# Antibody design against ribosomal protein uL23

A tyrosine on a strand of the large ribosomal subunit protein uL23 is the landmark of this site, with several loops of the starting antibody Fv gathered around it. All structures here are computed, and every effect on binding is a computational prediction, not an experimental measurement.

Target sequence: MDAKINYPVISEKAVNMIETQNKITFIVTKDATKPEVKKAVEDRYKVKVEKVNMLRDMNGRKKAIVKLTKEFKASELASKIGMI

Starting design: VH: EVQLQQSGTVLARPGASVKMSCEASGYTFTDYYFHWVKQRPGQGLEWIGAIYLESGKTSYIQKFKGKAKLTAVTSTTSVYMELSSLTNEDSAVYYCTLSIMLNNVLYWGQGTLVTVSA VL: EIVLTQSPVTLSVTPGDSVSLSCRASRDVDSLLHWFQQTSHESPRLLIKYISRRASGIPSRFSGSGSGTDFTLSINSVETEDFGMYFCQQALGLPLTFGGGTKLEIK

The predicted pose of the binder on its target:
């Protein structure tokens, strides 16, 4: 379980996606892969992940946009990890 | 709600070591990071270091390398900080704090007062 | 190391006044800027997380704003229990760092 999830993204866009798209966005380590992030989120937070999209921002930070399966509410997870 | 309980007040002599504890209770994820923060009277807050509960991996500010040692016990969701070679400059309140993710919001313990005097 | 500079050092006010406390960061902190209250010799209490989000149980008279490197904690109509120290804190980089604090005291 070596994927390194650093912190959540709390932009208006990222927060809106929690409610509208069941997605939580994290900053991850530069060496993190989609499977590692999926496994880390599922194992650490006891949810199921539908997909992970990765991108880099203008400062070179790697973002992981994590969509949960419909059985899990991203808003509930976000509240439990202190994002709300 | 996560709650942090720290060990009690310590009176120590210069040159001694002290080991203090912090135990978390409440909702439990596996990604707890415990941070320790120092506050001297009339001074601000100073981050000492952090420990990842599951792995025991640590990070320290340079000033506290060799001075502070953090350890963790996963089964009780507890961490310990040992301060060595105590001086008057170590007299302070030491806060245990916790985040869910390394760089996230901190939850605070009640503090442990350490007084070092001859 | 990310330096946080708070101003003013001390604010002397009468209950009912509205105040603003400033925190300036030495670089952009990617919204990882939090505000804490510390009254008496108790542990810091989280007020505002992520620049502008009130923590659970915090009265609506507390609000946060700002962007980039300039941040403000506002207290609308100060109450007697609000007197004490206020710290900003960045969580973007290790070491985690705190502002020097603003003391809110009764005039």
């Amino acid at each position: 379980m070596d994927a390194k999830i650093n912190y959540p993204v709390i932009s208006e866009k990222a927060v809106n996606m929690i409610e509208t798209q069941n997605k939580i966005t994290f900053i991850v380590t530069k060496d993190a892969t989609k499977p590692e992030v999926k496994k880390a989120v599922e194992d650490r937070y006891k949810v199921k992940v539908e997909k992970v999209n990765m991108l880099r921002d203008m400062n070179g930070r790697k973002k992981a946009i994590v969509k949960l399966t419909k059985e899990f509410k991203a808003s509930e997870l976000a509240s439990k990890i202190g994002m709300i | 709600e996560v709650q942090l309980q720290q060990s009690g007040t310590v009176l120590a002599r210069p040159g001694a070591s002290v080991k203090m504890s912090c135990e978390a209770s409440g909702y439990t994820f596996t990604d707890y990071y415990f941070h320790w923060v120092k506050q001297r009277p009339g001074q601000g807050l100073e981050w000492i270091g952090a420990i990842y509960l599951e792995s025991g991996k640590t990070s320290y500010i340079q000033k506290f390398k060799g001075k502070a040692k953090l350890t963790a016990v996963t089964s009780t969701t507890s961490v310990y900080m040992e301060l060595s070679s105590l001086t008057n400059e170590d007299s302070a309140v030491y806060y245990c704090t916790l985040s869910i993710m390394l760089n996230n919001v901190l939850y605070w313990g009640q503090g442990t007062l350490v007084t070092v005097s001859a | 190391e990310i330096v946080l500079t708070q101003s003013p050092v001390t604010l002397s006010v009468t209950p009912g006044d509205s105040v603003s406390l400033s925190c300036r960061a030495s670089r952009d902190v990617d919204s990882l800027l939090h505000w804490f209250q510390q009254t008496s010799h108790e542990s810091p209490r989280l007020l505002i997380k992520y620049i502008s989000r009130r923590a659970s149980g915090i009265p609506s008279r507390f609000s946060g704003s700002g962007s980039g490197t300039d941040f403000t904690l506002s207290i609308n109509s100060v109450e007697t229990e609000d007197f004490g120290m206020y710290f900003c804190q960045q969580a973007l980089g290790l070491p985690l760092t705190f502002g020097g604090g603003t003391k809110l005291e009764i005039k």

Numbering runs sequentially along each chain, not by an antibody convention. Residues marked heavy or light belong to the antibody, and all others to the target.

That tyrosine, Tyr7, initially touches heavy Met101 and Asn103 and light Asp30, Leu32 and Leu92. Heavy Phe29 lies against the helical residues Tyr45, Leu77, Lys80 and Ile81. Each mutant is built on and compared with the working design, the best so far.

Mutant 1. Heavy Lys57 to Asp reverses a CDR-H2 charge that has no steady target contact, and light Leu32 to Val shortens a CDR-L1 side chain resting on Tyr7. The pair is expected to hurt binding badly and is dropped. The model finds no reliable binding arrangement, leaving the cause unclear.

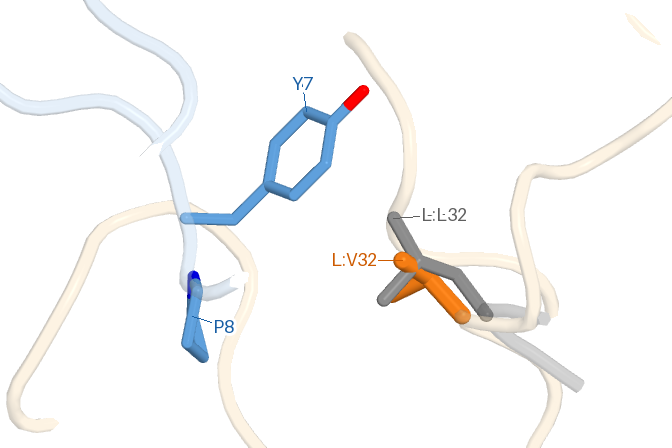
Light Leu32 to Val near target Tyr7 and Pro8, with the old side chain gray, the new one orange and target residues blue. These views use one predicted model apiece and draw its polar contacts as dashes; the discussion ignores those that don't recur across predictions.

Mutant 2. Heavy Tyr52 to Lys replaces a CDR-H2 ring that grazes Arg44, while heavy Val105 to Pro alters a CDR-H3 position with no lasting contact. These mutations are expected to hurt, so the starting design stays. The complex is too uncertain to assign contacts or blame.

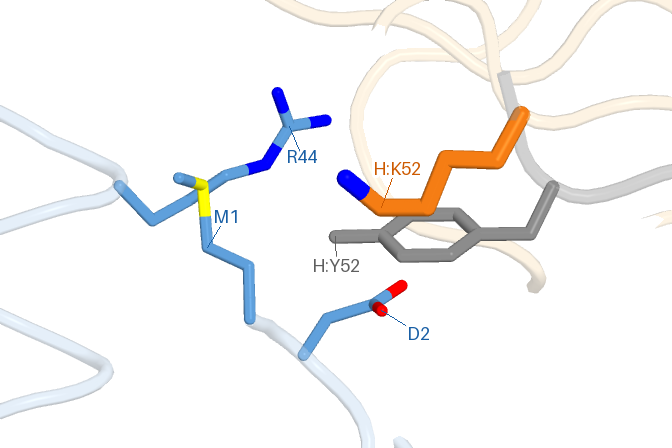
Heavy Tyr52 to Lys, shown with target Met1, Asp2 and Arg44.

Mutant 3. Heavy Tyr52 to Lys and light Leu32 to Val return, at the positions beside Arg44 and Tyr7. With them comes heavy Asn104 to Leu, removing a CDR-H3 hydrogen bond to the Ile81 backbone. The combination is expected to help and becomes the working design. Heavy Leu104 rests on Gly82, light Val32 still meets Tyr7, and heavy Lys52 brushes Met1 and Asp2. Heavy Ser59 gains Met1, and light Lys49 hydrogen-bonds to the Ile84 backbone. Meanwhile heavy Tyr27 leaves Lys80, and heavy Asp31 loses its Arg44 packing and Tyr45 hydrogen bond. New contacts at both ends of the target chain may outweigh those losses, but no single mutation can take the credit.

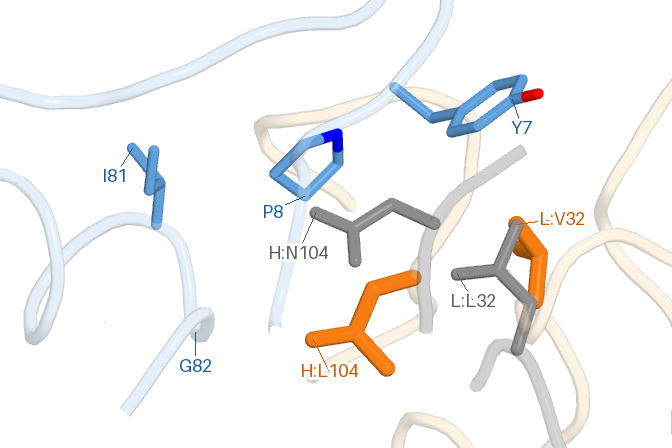
Heavy Asn104 to Leu and light Leu32 to Val, with target Tyr7, Pro8, Ile81 and Gly82.

Mutant 4. Heavy Lys57, now just reaching Met1, goes to Asp, and light Ala91, without steady contact in CDR-L3, goes to Gly. Together they are expected to help, and both are kept. Heavy Asp57 settles against Met1, while light Gly91 makes no steady contact. An acid may suit the target's positively charged amino terminus, although the glycine could also contribute. The same aspartate was part of mutant 1, so its companions evidently matter.

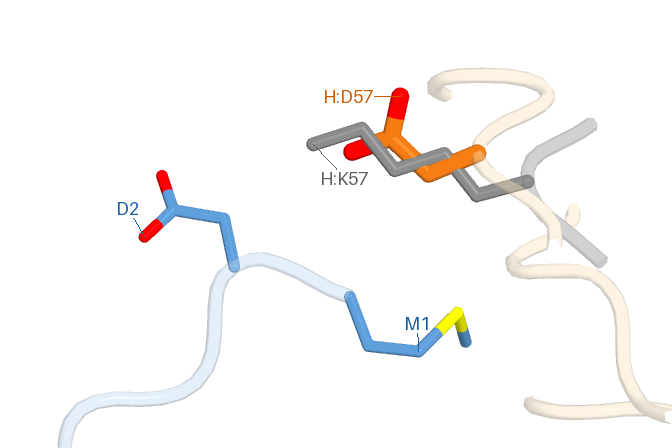
Heavy Lys57 to Asp beside target Met1 and Asp2.

Mutant 5. Three heavy mutations come together: Tyr32 to Val at a CDR-H1 position skimming Arg44, Ser55 to Asp at a CDR-H2 position without steady contact, and Leu104 to Arg against Gly82. The set is expected to hurt severely and is discarded. No dependable complex emerges, so the two added charges cannot be separated from the lost ring.

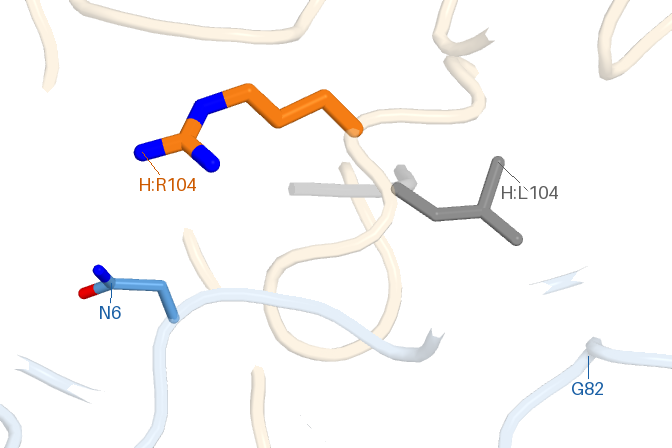
Heavy Leu104 to Arg, with target Asn6 and Gly82.

Mutant 6. Heavy Leu102 to Ile reshapes a CDR-H3 side chain lying on Met1. Light Arg53 to Phe replaces a CDR-L2 residue in glancing contact with Ile10, Val15, Met83 and Ile84. This mutant is expected to hurt greatly and is set aside. Heavy Ile102 keeps Met1, and light Phe53 sits on Ile10 alone. The rigid ring may cover this patch less well than a flexible arginine, but the contacts hardly explain so large a drop.

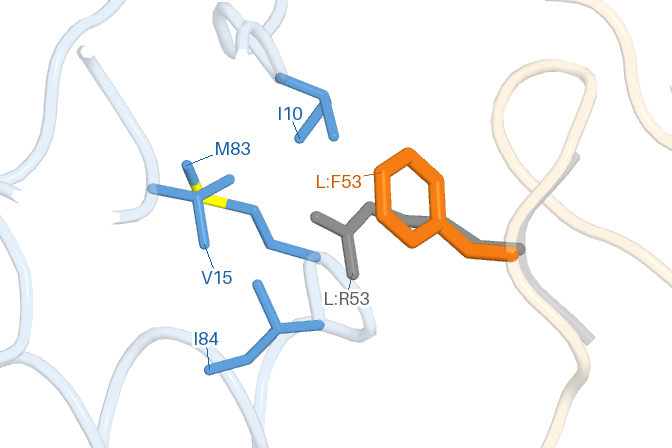
Light Arg53 to Phe near target Ile10, Val15, Met83 and Ile84.

Mutant 7. Heavy Ser59, which touches Met1 from CDR-H2, becomes Trp, and heavy Ser99, at the edge of Arg44 in CDR-H3, becomes Glu. Both are abandoned, as the pair is expected to hurt badly. The model cannot place the antibody with confidence. Either position may lack room for a larger side chain, even an acid that could in principle pair with Arg44.

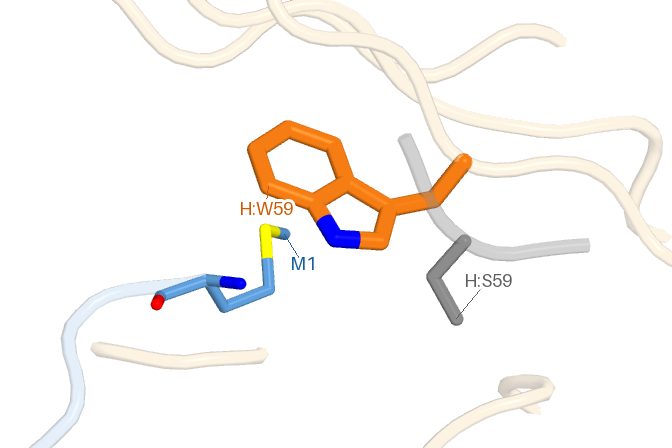
Heavy Ser59 to Trp beside target Met1.

Mutant 8. Heavy Tyr33 to Asp removes a CDR-H1 ring that lies against Met1 and Arg44, and heavy Leu104 to Val trims the residue on Gly82. The changes are expected to hurt substantially and are not kept. Neither new residue holds a steady contact, and heavy Ile100 loses Tyr45. Both side chains are probably too short to span the gap.

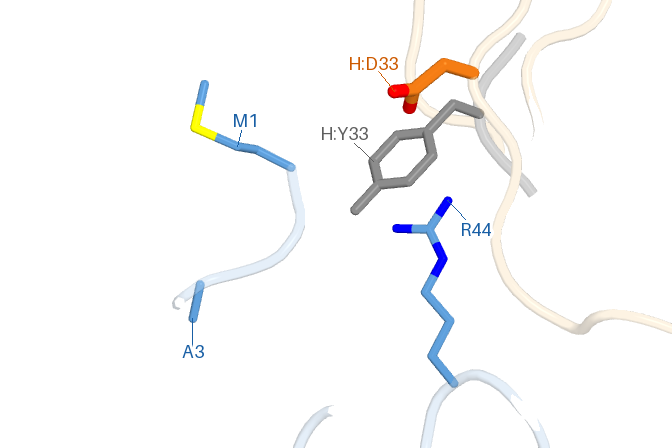
Heavy Tyr33 to Asp, with target Met1, Ala3 and Arg44.

Mutant 9. Heavy Ile100 to Phe enlarges a CDR-H3 residue that contacts Tyr45 and Ile81 and hydrogen-bonds to Arg44 through its backbone. Light Tyr50 to Gly strips a CDR-L2 ring from Pro8 and Ile10. The result is expected to hurt a great deal, and the working design stands. The antibody shifts: heavy Phe100 meets Lys80 and Ile81, and light Gly50 scarcely reaches Ile10. Light Lys49 gains Ile84, but heavy Tyr33 loses Met1, and heavy Met101 loses Phe26 and Ile81. Added bulk in one place and a gap in another plausibly unseat the hydrophobic center.

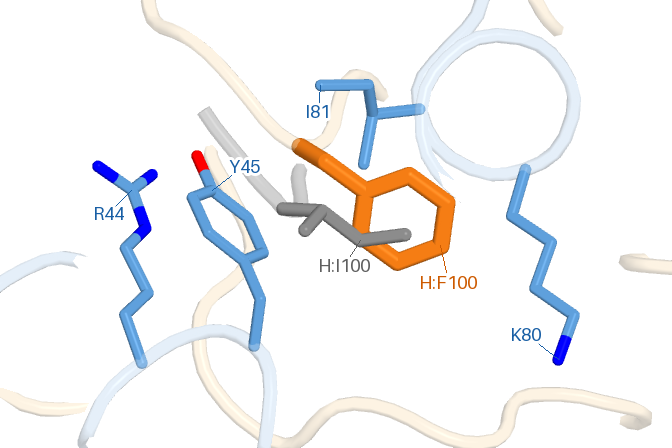
Heavy Ile100 to Phe among target Arg44, Tyr45, Lys80 and Ile81.

Mutant 10. Heavy Ser55 to Asp, still away from the target, joins heavy Asp57 to Glu on Met1 and light Val32 to Ala on Tyr7. The trio is expected to hurt and is rejected. Heavy Glu57 keeps Met1 and adds a hydrogen bond to its backbone, heavy Asp55 has no steady partner, and light Ala32 still touches Tyr7. Heavy Leu104 leaves Gly82. Thinner coverage of Tyr7, or extra negative charge near Asp2, may outweigh the new bond.

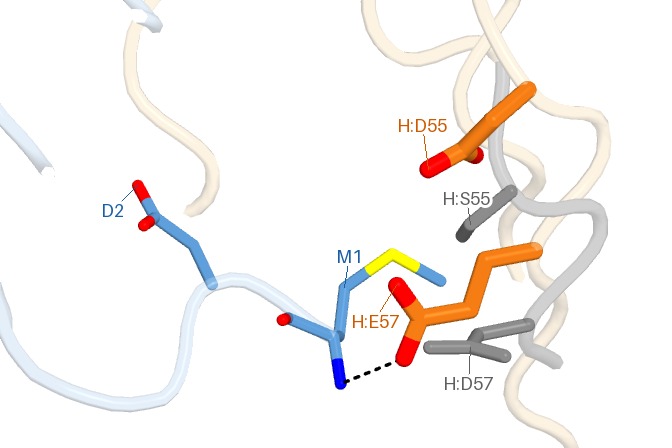
Heavy Asp57 to Glu and Ser55 to Asp, with target Met1 and Asp2.

Mutant 11. Heavy Val105 to Pro is paired with light Arg27 to Ile in CDR-L1; neither old residue has a steady target contact. This pairing is expected to help and is carried forward. The new residues also stay clear of the target, and heavy Leu104 loses Gly82, so contacts do not explain the gain. Proline might stiffen CDR-H3 usefully, though it brought no gain in the different setting of mutant 2.

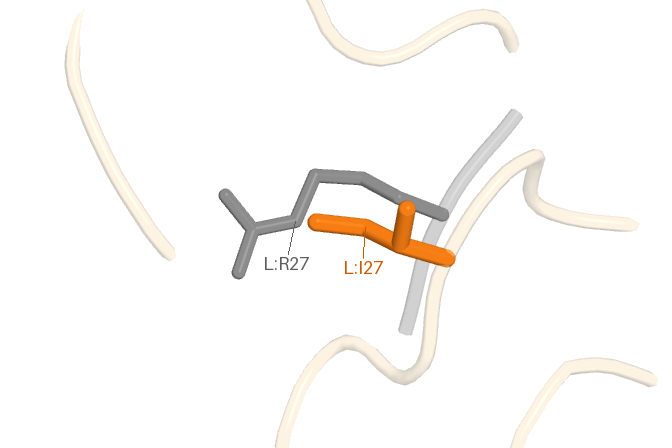
Light Arg27 to Ile, with no target residue close enough to be drawn.

Mutant 12. Heavy Leu102, now only brushing Met1, becomes Pro, and light Leu92, on Tyr7 in CDR-L3, becomes Phe. The two are expected to hurt sharply and go no further. Light Phe92 keeps Tyr7, while heavy Pro102 grazes Ala3, Ile5, Asn6 and Arg44. Heavy Tyr33 gains a hydrogen bond to Arg44, but that arginine loses its salt bridge with heavy Asp31 and its bond to the heavy Ile100 backbone. Proline may distort the loop, although the larger ring could share the blame.

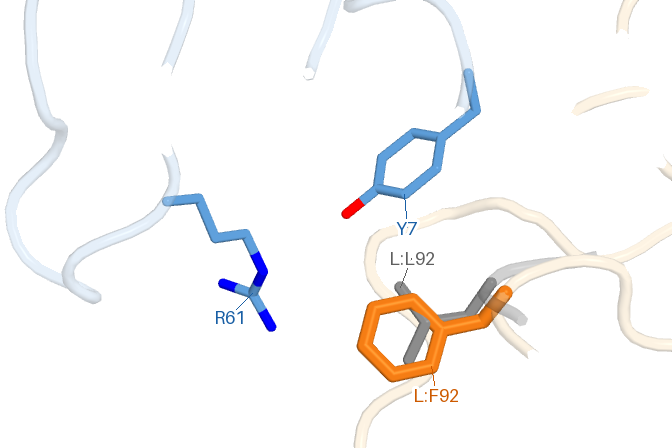
Light Leu92 to Phe beside target Tyr7 and Arg61.

Mutant 13. Heavy Asn103 to Asp in CDR-H3 and light Val32 to Phe alter two neighbors of Tyr7. They are expected to hurt considerably, leaving the working design unchanged. Both still touch Tyr7, light Phe32 adds Pro8, and light Arg53 gains Val15. Heavy Lys52 moves away from the like charge of Arg44, but the heavy Asp31 salt bridge breaks and heavy Met101 leaves Ile81. Bulk or charge beside Tyr7 may displace the heavy chain.

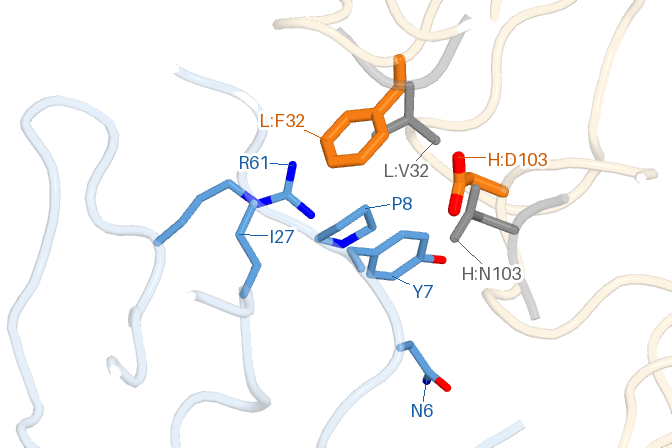
Light Val32 to Phe and heavy Asn103 to Asp, with target Asn6, Tyr7, Pro8, Ile27 and Arg61.

Mutant 14. Heavy Asp31 to Gln neutralizes the salt-bridge partner of Arg44, light Tyr50 to Asp puts an acid where a ring covers Pro8 and Ile10, and light Leu92 to Gly removes a side chain from Tyr7. This set is expected to hurt severely and is dropped. No trustworthy complex is modelled, perhaps because three separate supports are weakened at once.

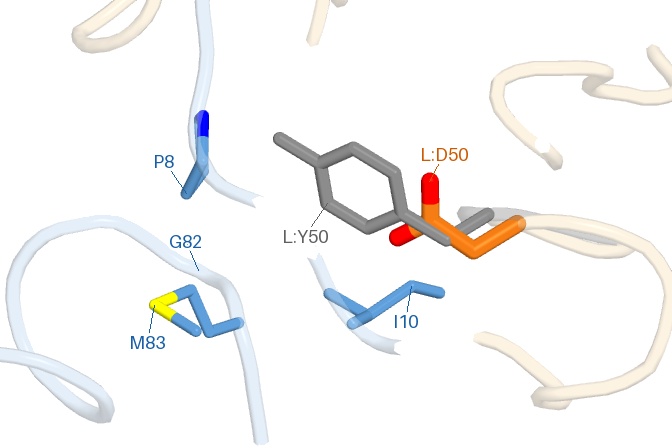
Light Tyr50 to Asp near target Pro8, Ile10, Gly82 and Met83.

Mutant 15. Heavy Tyr33 to Phe takes the hydroxyl off the ring contacting Met1 and Arg44. Heavy Ile51 to Leu in CDR-H2 and light Gly91 to Ala change residues that skim Met1 and Tyr7, respectively. Although conservative, the mutations are expected to hurt greatly and are not adopted. Heavy Phe33 touches Met1 and Ala3, heavy Leu51 still skims Met1, and light Ala91 has no steady contact. Arg44 again loses heavy Asp31 and the heavy Ile100 backbone. The hydroxyl may help position this arginine, but its role is not isolated.

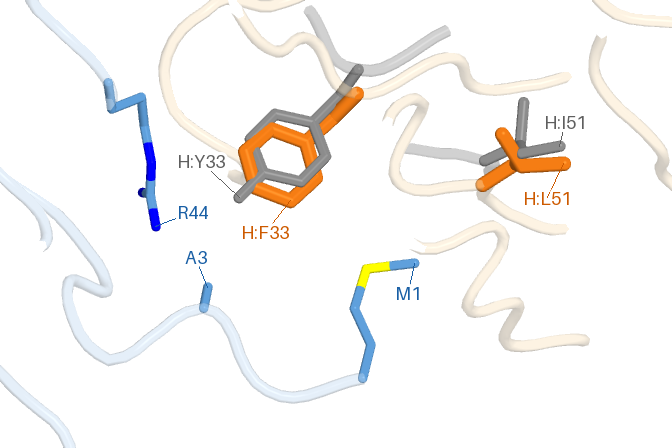
Heavy Tyr33 to Phe and Ile51 to Leu, with target Met1, Ala3 and Arg44.

The best design overall is mutant 11, which has a confidently modelled interface and is expected to bind far better than the start. It carries heavy Lys52, Asp57, Leu104 and Pro105, and light Ile27, Val32 and Gly91.

Final design: VH: EVQLQQSGTVLARPGASVKMSCEASGYTFTDYYFHWVKQRPGQGLEWIGAIKLESGDTSYIQKFKGKAKLTAVTSTTSVYMELSSLTNEDSAVYYCTLSIMLNLPLYWGQGTLVTVSA VL: EIVLTQSPVTLSVTPGDSVSLSCRASIDVDSVLHWFQQTSHESPRLLIKYISRRASGIPSRFSGSGSGTDFTLSINSVETEDFGMYFCQQGLGLPLTFGGGTKLEIK

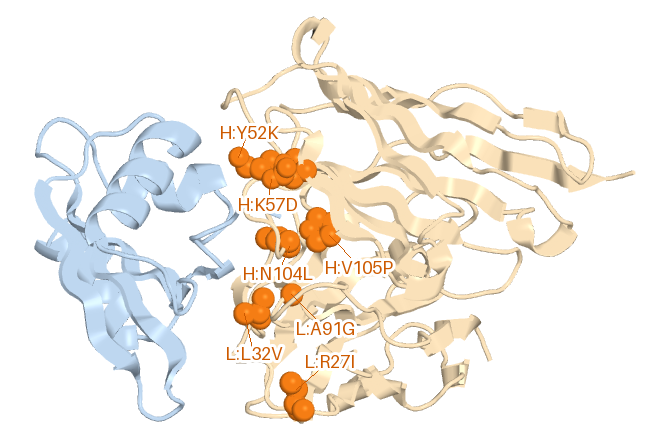
The final complex, with the target pale blue, the antibody pale orange and side chains that differ from the start as orange spheres.

The predictions favor surrounding Tyr7 with medium-sized, uncharged side chains at light Val32 and Leu92 and heavy Asn103, plus an acid at light Asp30 that hydrogen-bonds to it and pairs with Arg61. Hydrophobic residues carry the neighboring surface: heavy Met101 spans Tyr7, Pro8, Phe26 and Ile81, heavy Ile100 adds to Ile81, and light Tyr50 covers Pro8 and Ile10. Heavy Phe29 on the helices and light Asp30 are supported by their modelled contacts alone, since neither is mutated.

Arg44 appears to want an acid at heavy 31, a tyrosine at heavy 33 and a backbone hydrogen bond from heavy 100; every mutant that breaks the salt bridge is expected to hurt badly. Because mutations always come in groups, these preferences remain inferences. The predictions argue against new aromatic bulk around Tyr7 or at heavy 100, against removing the rings at heavy 33 and light 50, and against trusting an extra contact that costs an established one.